User: What chemical problem does this site on the MerR family transcriptional regulator from Oceanidesulfovibrio pose for a minibinder?
Target sequence: MRMSNHDSQHLPERTEFIVWTEFVERSGVPTARIGELIELGWIEPRTTEQGDYLFRVLDIVRARKLDRICRDFEISSIAGTIIMDLLDRVQEMERRIRQMERLLWDASEGTSGRP
Starting binder sequence: MSVSEEARRLVAEGDYAAAIRLLSAEADRLSEAAEKAGDLEEKEYYYKEELRAVKQLLEVIEKFIRESR

Predicted starting complex, target first:
């Protein structure tokens, strides 16, 4: 069980899980493609003791976007995951750069070290 | 010659696999340099370089897919 104890209730993020049927319905992704994404390890649902899958709600939007990319470019799921991973990396890098620029701006205001 | 210029040359020659491999390795190298950077200006420099490499990588992949259809 990845979710832990009472202390995790105070964290800003919470993982919400849904069952297979709800994930299929809400994502609109074909079941064959969902199966491929699980096999590739791109989506990692938890498995109950009964063998049922529990999916993260976060994965609905990601899976839907991947499916759209695969259909639009007529590419395989594995090729789509490569593109999705790179897009995620771009977004994360853009976020980190904005954070660094803010910190550097604050530092330059304090020093005002113009040559 | 920059990695970006070499990747463009490889694409012009139709060697998309080599261009993708080159840009991916460059992005990883820059990511490691950013992780090791000791001050914020150096970190920002490497992050910006990494972003440029990843964006170029995406452009190459997209071009490959469109030309392969």
């Amino acid at each position: 069980m990845r979710m832990s104890n009472h202390d995790s209730q105070h964290l800003p993020e919470r993982t919400e899980f849904i069952v297979w049927t709800e994930f299929v319905e809400r994502s609109g992704v074909p079941t064959a493609r969902i199966g491929e994404l699980i096999e590739l390890g791109w989506i990692e649902p938890r498995t109950t003791e009964q063998g049922d899958y529990l999916f993260r709600v976060l994965d609905i939007v990601r899976a839907r976007k991947l499916d759209r990319i695969c259909r639009d470019f007529e590419i395989s799921s594995i090729a789509g995951t490569i593109i999705m991973d790179l897009l995620d990396r771009v977004q994360e890098m853009e976020r980190r750069i904005r954070q660094m620029e803010r910190l550097l701006w604050d530092a330059s205001e304090g020093t005002s070290g113009r040559p | 010659m920059s990695v970006s210029e070499e990747a463009r040359r490889l694409v012009a020659e139709g060697d998309y696999a080599a261009a993708i491999r080159l840009l991916s390795a460059e992005a990883d190298r820059l990511s490691e340099a950013a992780e090791k950077a000791g001050d914020l200006e150096e970190k920002e420099y490497y992050y910006k370089e990494e972003l440029r490499a990843v964006k170029q990588l995406l452009e190459v992949i997209e071009k490959f897919i469109r030309e392969s259809r």

Advisor: The site is a mostly helical surface where greasy side chains lie among arginines and glutamates, so a binder has to cover the former while accommodating the charges. The starting design does this mainly with its third helix, with some contacts from the second. All structures and outcomes here are computed, and none comes from an experiment.

User: What does the binder edit L40D do?

Advisor: The variant ranks far lower than the parent sequence. Binder L40 rests against target M100, L103 and L104, and with aspartate there the complex cannot be modelled reliably. Burying a charge in this hydrophobic patch is probably costly.

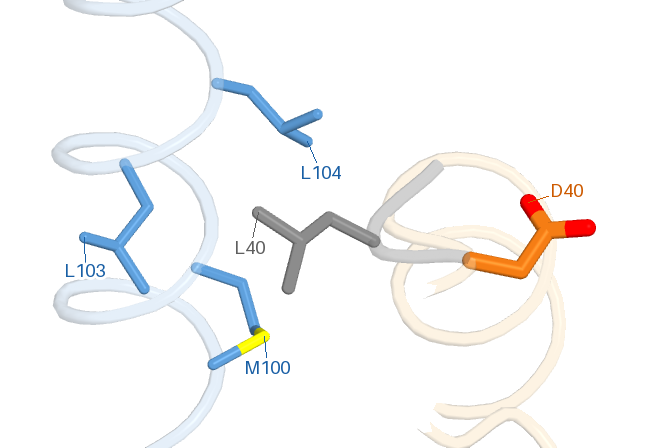
L40D, overlaid on the parent pose near target M100, L103 and L104, with the old side chain gray, the new one orange and target residues blue. Each close-up shows one of several predicted models, with close polar atoms joined by dashes; some don't hold up in repeat predictions, and the text doesn't count them.

User: What about L51A with L58H?

Advisor: The pair is predicted to weaken binding greatly, leaving no dependable pose. Binder L51 meets target V90, M93, E94 and I97, while L58 covers target L86 and L87. Alanine's small size and histidine's polarity could each be responsible.

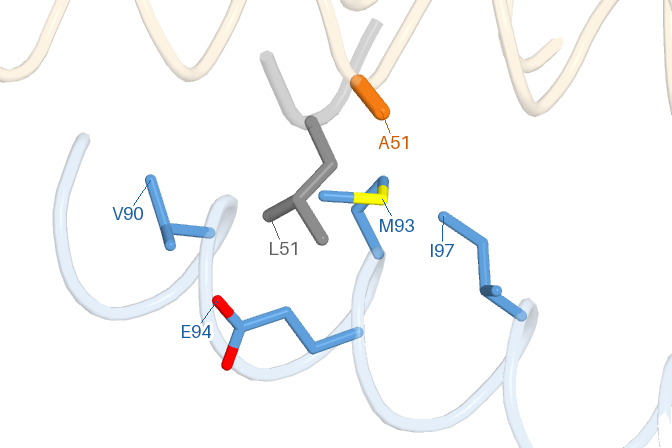
L51A beside target V90, M93, E94 and I97.

User: And E50H with R69I?

Advisor: The modelled interface deteriorates sharply, and the binder's placement becomes uncertain. In the parent, binder E50 pairs with target R89 and touches M93, while R69, in a loop, pairs with target E74. Both salt-bridging side chains go at once, so their contributions cannot be separated.

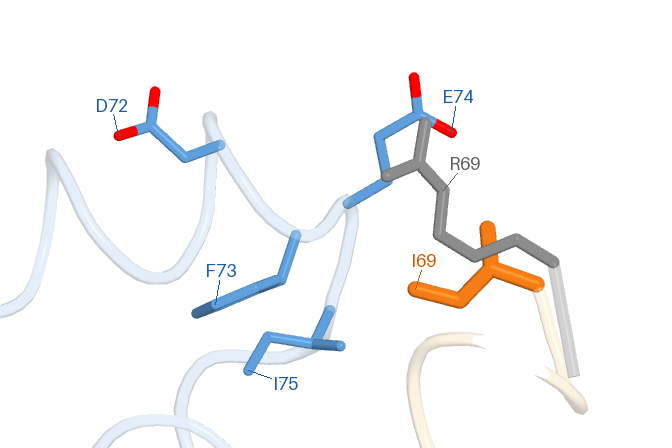
R69I, overlaid on the parent pose near target D72, F73, E74 and I75.

User: How does L40M with V54F fare?

Advisor: It ranks far lower, with no trustworthy pose. Binder V54 sits against target R89 and V90, where a ring may not fit, and methionine may suit the patch around target L103 less than leucine does. Either edit could be the cause.

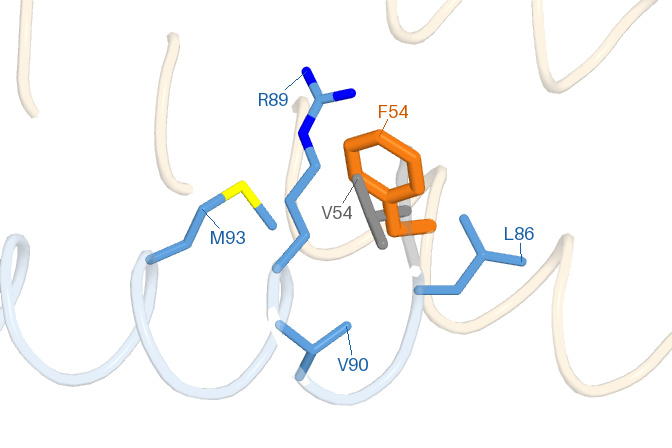
V54F beside target L86, R89, V90 and M93.

User: What happens with E44M?

Advisor: The ranking is essentially unchanged, so the edit is not kept. Binder E44 touches target M100 and L104 but lies near the like charge of E101. Methionine contacts all three without that repulsion, and binder R69 gains contact with target F73. These apparent gains leave the flat result unexplained.

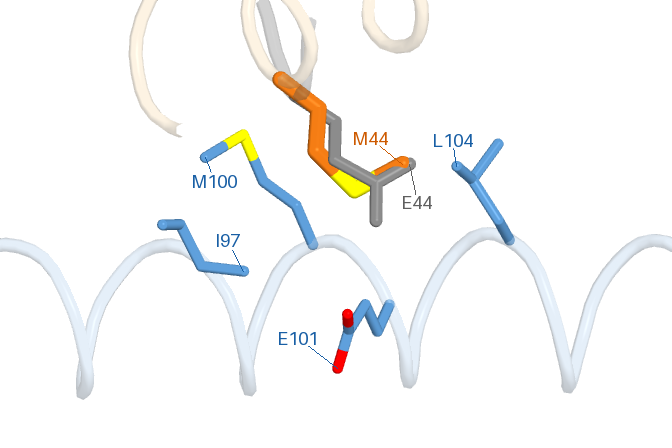
E44M beside target I97, M100, E101 and L104.

User: And K48E?

Advisor: Predicted binding stays about level. Binder K48 lies against target I97 and forms a salt bridge with E101. Glutamate keeps the first contact but brings like charges together, which suggests that the bridge contributes little.

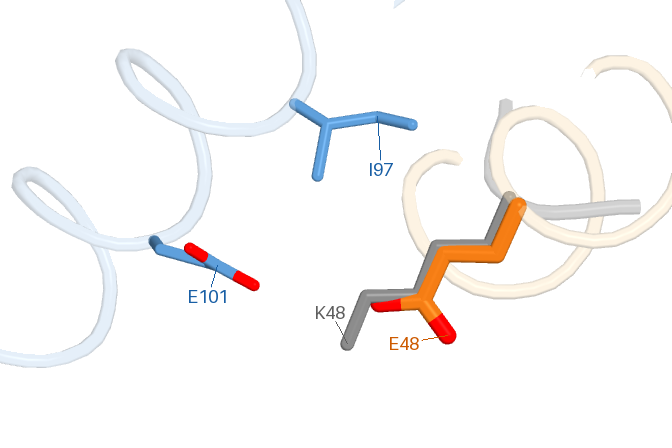
K48E beside target I97 and E101.

User: What does K55R do?

Advisor: The modelled interface holds steady. Arginine preserves binder K55's salt bridge with target E94 and gives up its contact with V90, apparently at little cost.

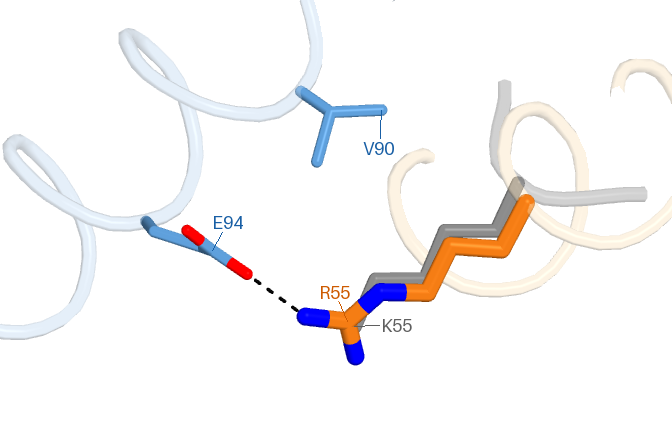
K55R beside target V90 and E94.

User: What about K43N with K55E?

Advisor: Together they are expected to reduce affinity severely, and no reliable pose emerges. Binder K43 touches target M100, which a shorter asparagine may not reach, and glutamate at 55 would face target E94 with a like charge. Neither explanation is isolated.

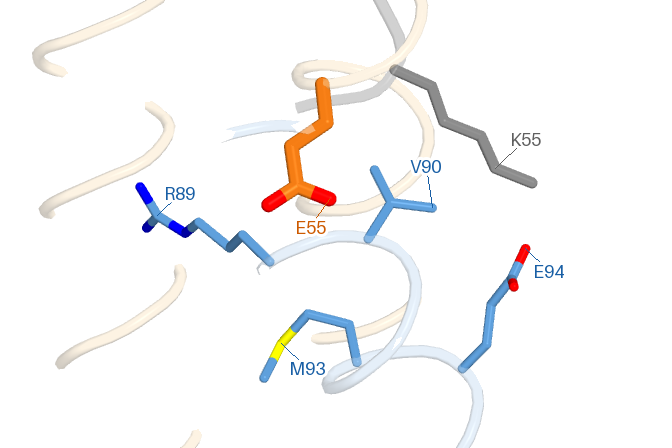
K55E, overlaid on the parent pose near target R89, V90, M93 and E94.

User: And K48R?

Advisor: It ranks about the same, so the parent sequence is still the starting design. Arginine retains both the contact with target I97 and the salt bridge with E101. Binder position 48 seems to accept long side chains of either charge.

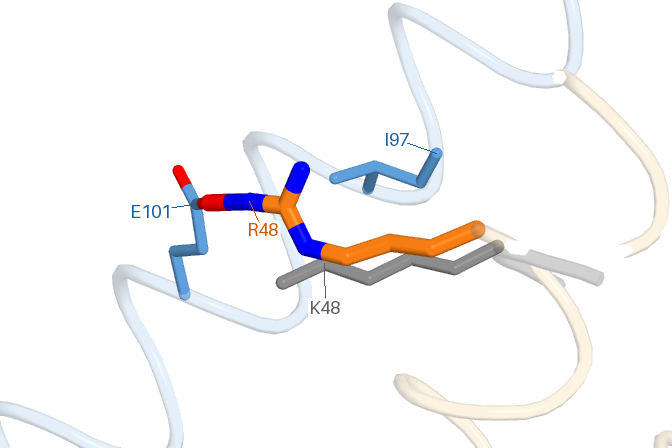
K48R beside target I97 and E101.

User: How does S24F fare?

Advisor: The modelled interface improves, and this variant becomes the parent sequence. Binder S24, in the second helix, makes no steady contact with the target, whereas phenylalanine reaches target L86. The ring probably buries more of a leucine that binder L57 and L58 already touch.

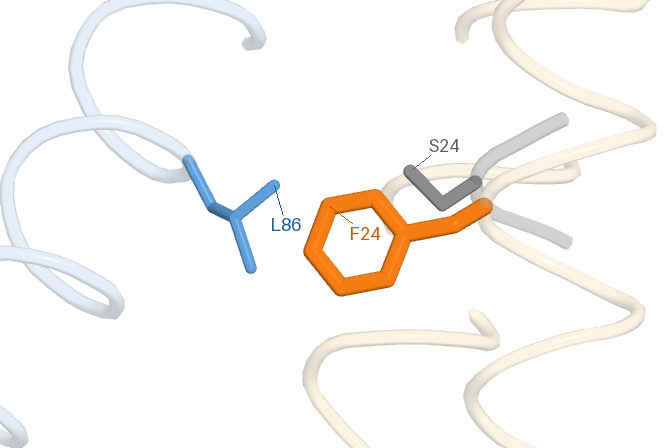
S24F beside target L86.

User: What about L40P with S68M?

Advisor: This variant ranks far below the new parent and cannot be placed with confidence. Proline replaces the leucine facing target M100, L103 and L104 and may distort the binder's helix. Binder S68 has no steady target contact, which makes proline the likelier cause, though that is not isolated.

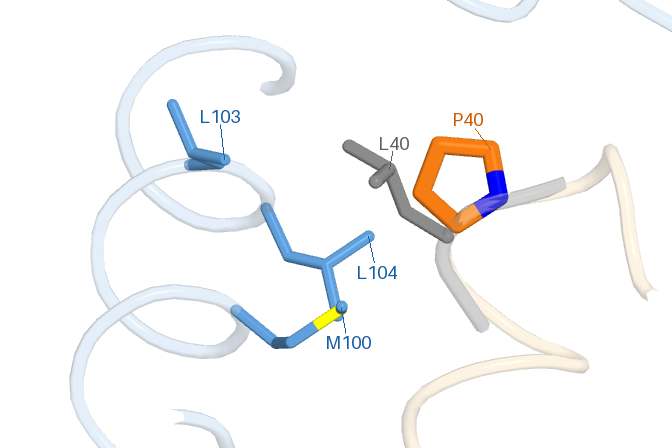
L40P, overlaid on the parent pose near target M100, L103 and L104.

User: And Y47R?

Advisor: Expected affinity hardly moves, and the parent stays. Binder Y47 hydrogen-bonds to target R96 and lies against R96, I97 and M100. Arginine keeps the last two contacts while placing a positive charge near R96, so the hydrogen bond appears dispensable.

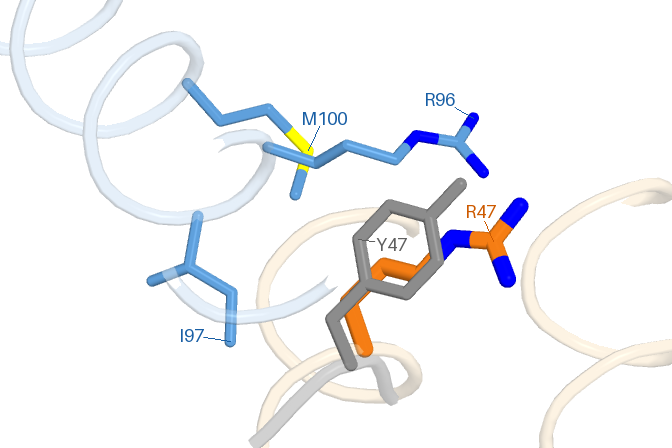
Y47R beside target R96, I97 and M100.

User: What does E44P do?

Advisor: It is predicted to weaken binding. Proline keeps glutamate's contact with target M100 but no longer reaches L104, and binder L40 loses target L103. Proline lacks a backbone NH for helical hydrogen bonding and may unsettle this end of the interface.

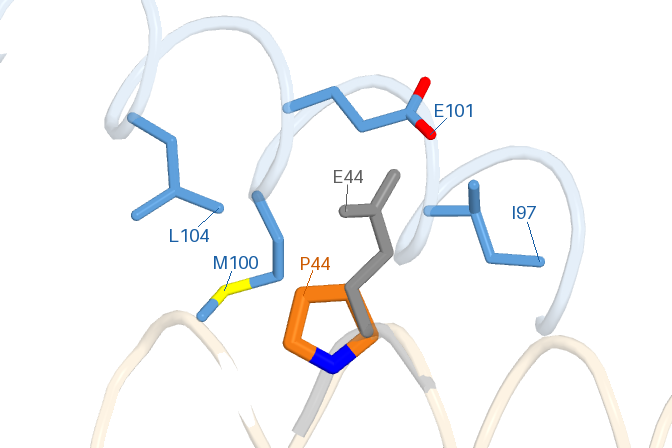
E44P beside target I97, M100, E101 and L104.

User: And L58A?

Advisor: The modelled interface deteriorates badly, with no credible pose remaining. Alanine is probably too short to cover target L86 and L87 as leucine does. Losing binder L58 is therefore enough for a large drop, and the earlier double variant leaves the effect of L51A unknown.

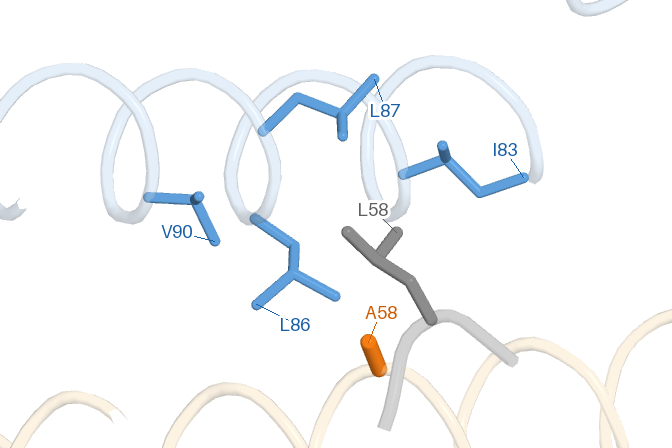
L58A beside target I83, L86, L87 and V90.

User: What about E44Y?

Advisor: This edit is expected to enhance affinity and joins S24F in the parent sequence. Tyrosine lies against target M100, E101 and L104 and hydrogen-bonds to E101, while binder K48 loses its salt bridge there. Methionine touches the same residues and also removes the repulsion without a gain, so the ring or its hydrogen bond probably makes the difference.

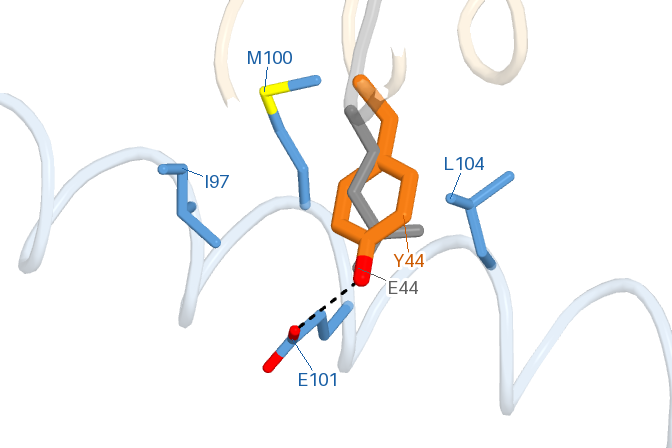
E44Y beside target I97, M100, E101 and L104.

User: How does A27N fare?

Advisor: It ranks lower and is dropped. Binder A27 makes a backbone hydrogen bond to target R89, whereas asparagine only grazes that arginine, and binder D28 loses its salt bridge to it. Binder Y47 gains contact with target M93, evidently without compensating. The larger side chain may displace R89 from its partners.

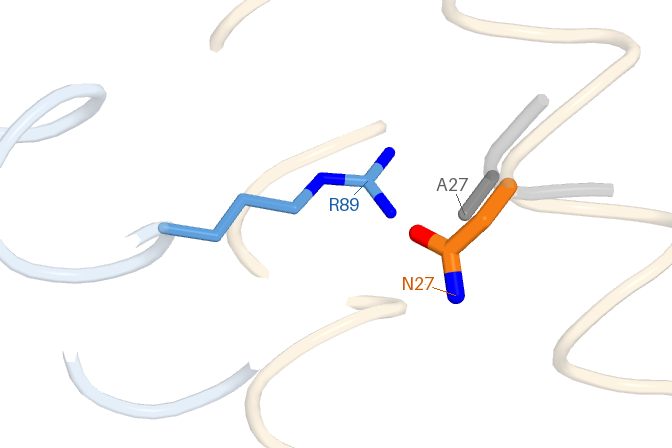
A27N beside target R89.

User: And K43R with Y47V?

Advisor: The pair is predicted to strengthen binding, and both edits enter the parent sequence. Binder R43 keeps lysine's contact with target M100, though it sits near the like charge of R96. Valine gives up tyrosine's contacts with R96, keeps I97 and M100, and adds M93, while binder V54 now reaches target L86. Closer hydrophobic packing may explain the gain, but neither edit can be credited alone.

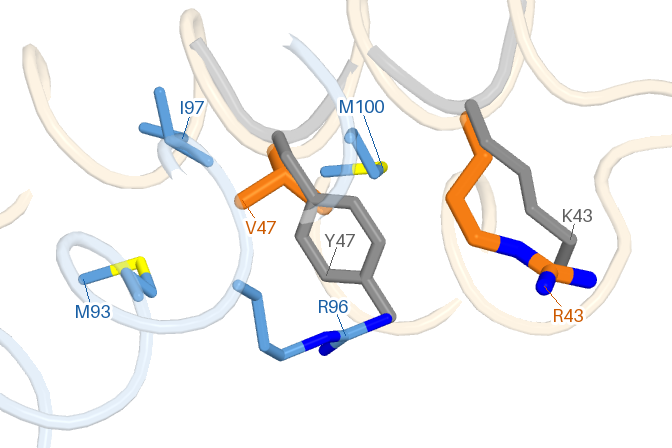
Y47V and K43R beside target M93, R96, I97 and M100.

User: What about D28Y with L40G?

Advisor: The variant ranks far lower, so the parent stands. Tyrosine trades binder D28's salt bridge with target R89 for a glancing contact. Glycine only brushes target L104, where leucine covers M100, L103 and L104. Both losses plausibly contribute.

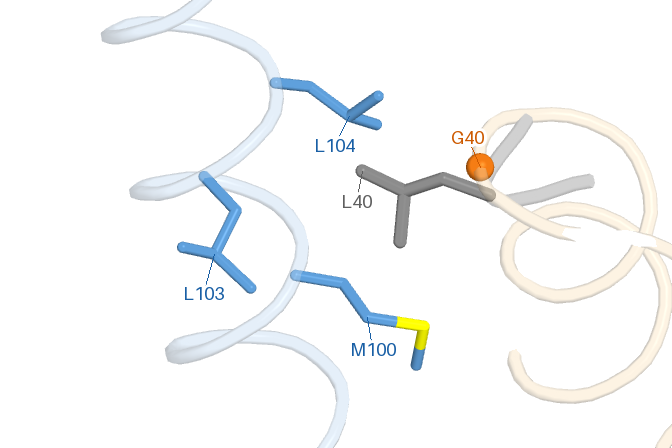
L40G beside target M100, L103 and L104.

User: Which design comes out best, and what does this target want?

Advisor: The best carries S24F, K43R, E44Y and Y47V, and it ranks far above the start, with a confidently modelled interface.
Final binder sequence: MSVSEEARRLVAEGDYAAAIRLLFAEADRLSEAAEKAGDLEERYYYVKEELRAVKQLLEVIEKFIRESR

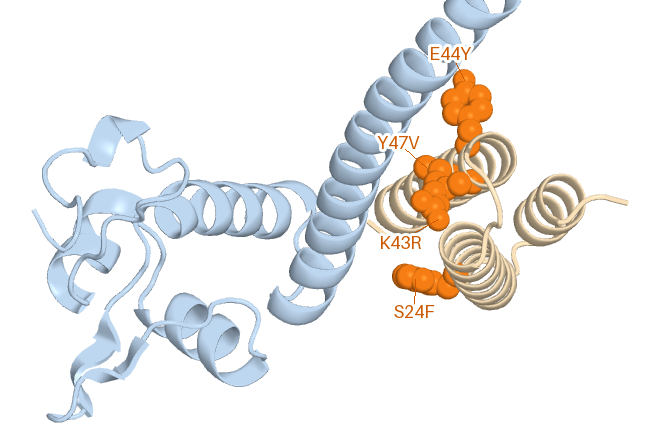
The whole final complex, with the target pale blue, the binder pale orange and side chains that differ from the start as orange spheres.

The predictions favor a continuous hydrophobic face along the binder's third helix. Leucines at 40 and 58 have the clearest support, covering target M100, L103 and L104, and target L86 and L87, respectively. Binder V47, L51 and V54 fill the stretch between, and L57, I61 and I65 continue toward target I83, F73 and I75, although none of these is isolated by the edits that produce the final design or changed alone to its exclusion.

At the edges, the predictions favor phenylalanine at binder 24 against target L86 and tyrosine at 44, which combines packing with a hydrogen bond to target E101. They also favor a small alanine at 27, leaving target R89 paired with binder D28 and E50. Binder E35 pairs with target R96 in the final model. Position 48 tolerates either charge, while 55 accepts lysine or arginine opposite target E94.

The edits to avoid, on these predictions, are a charge at binder 40, a shortened side chain at 58, proline in the binding helix and added bulk at 27.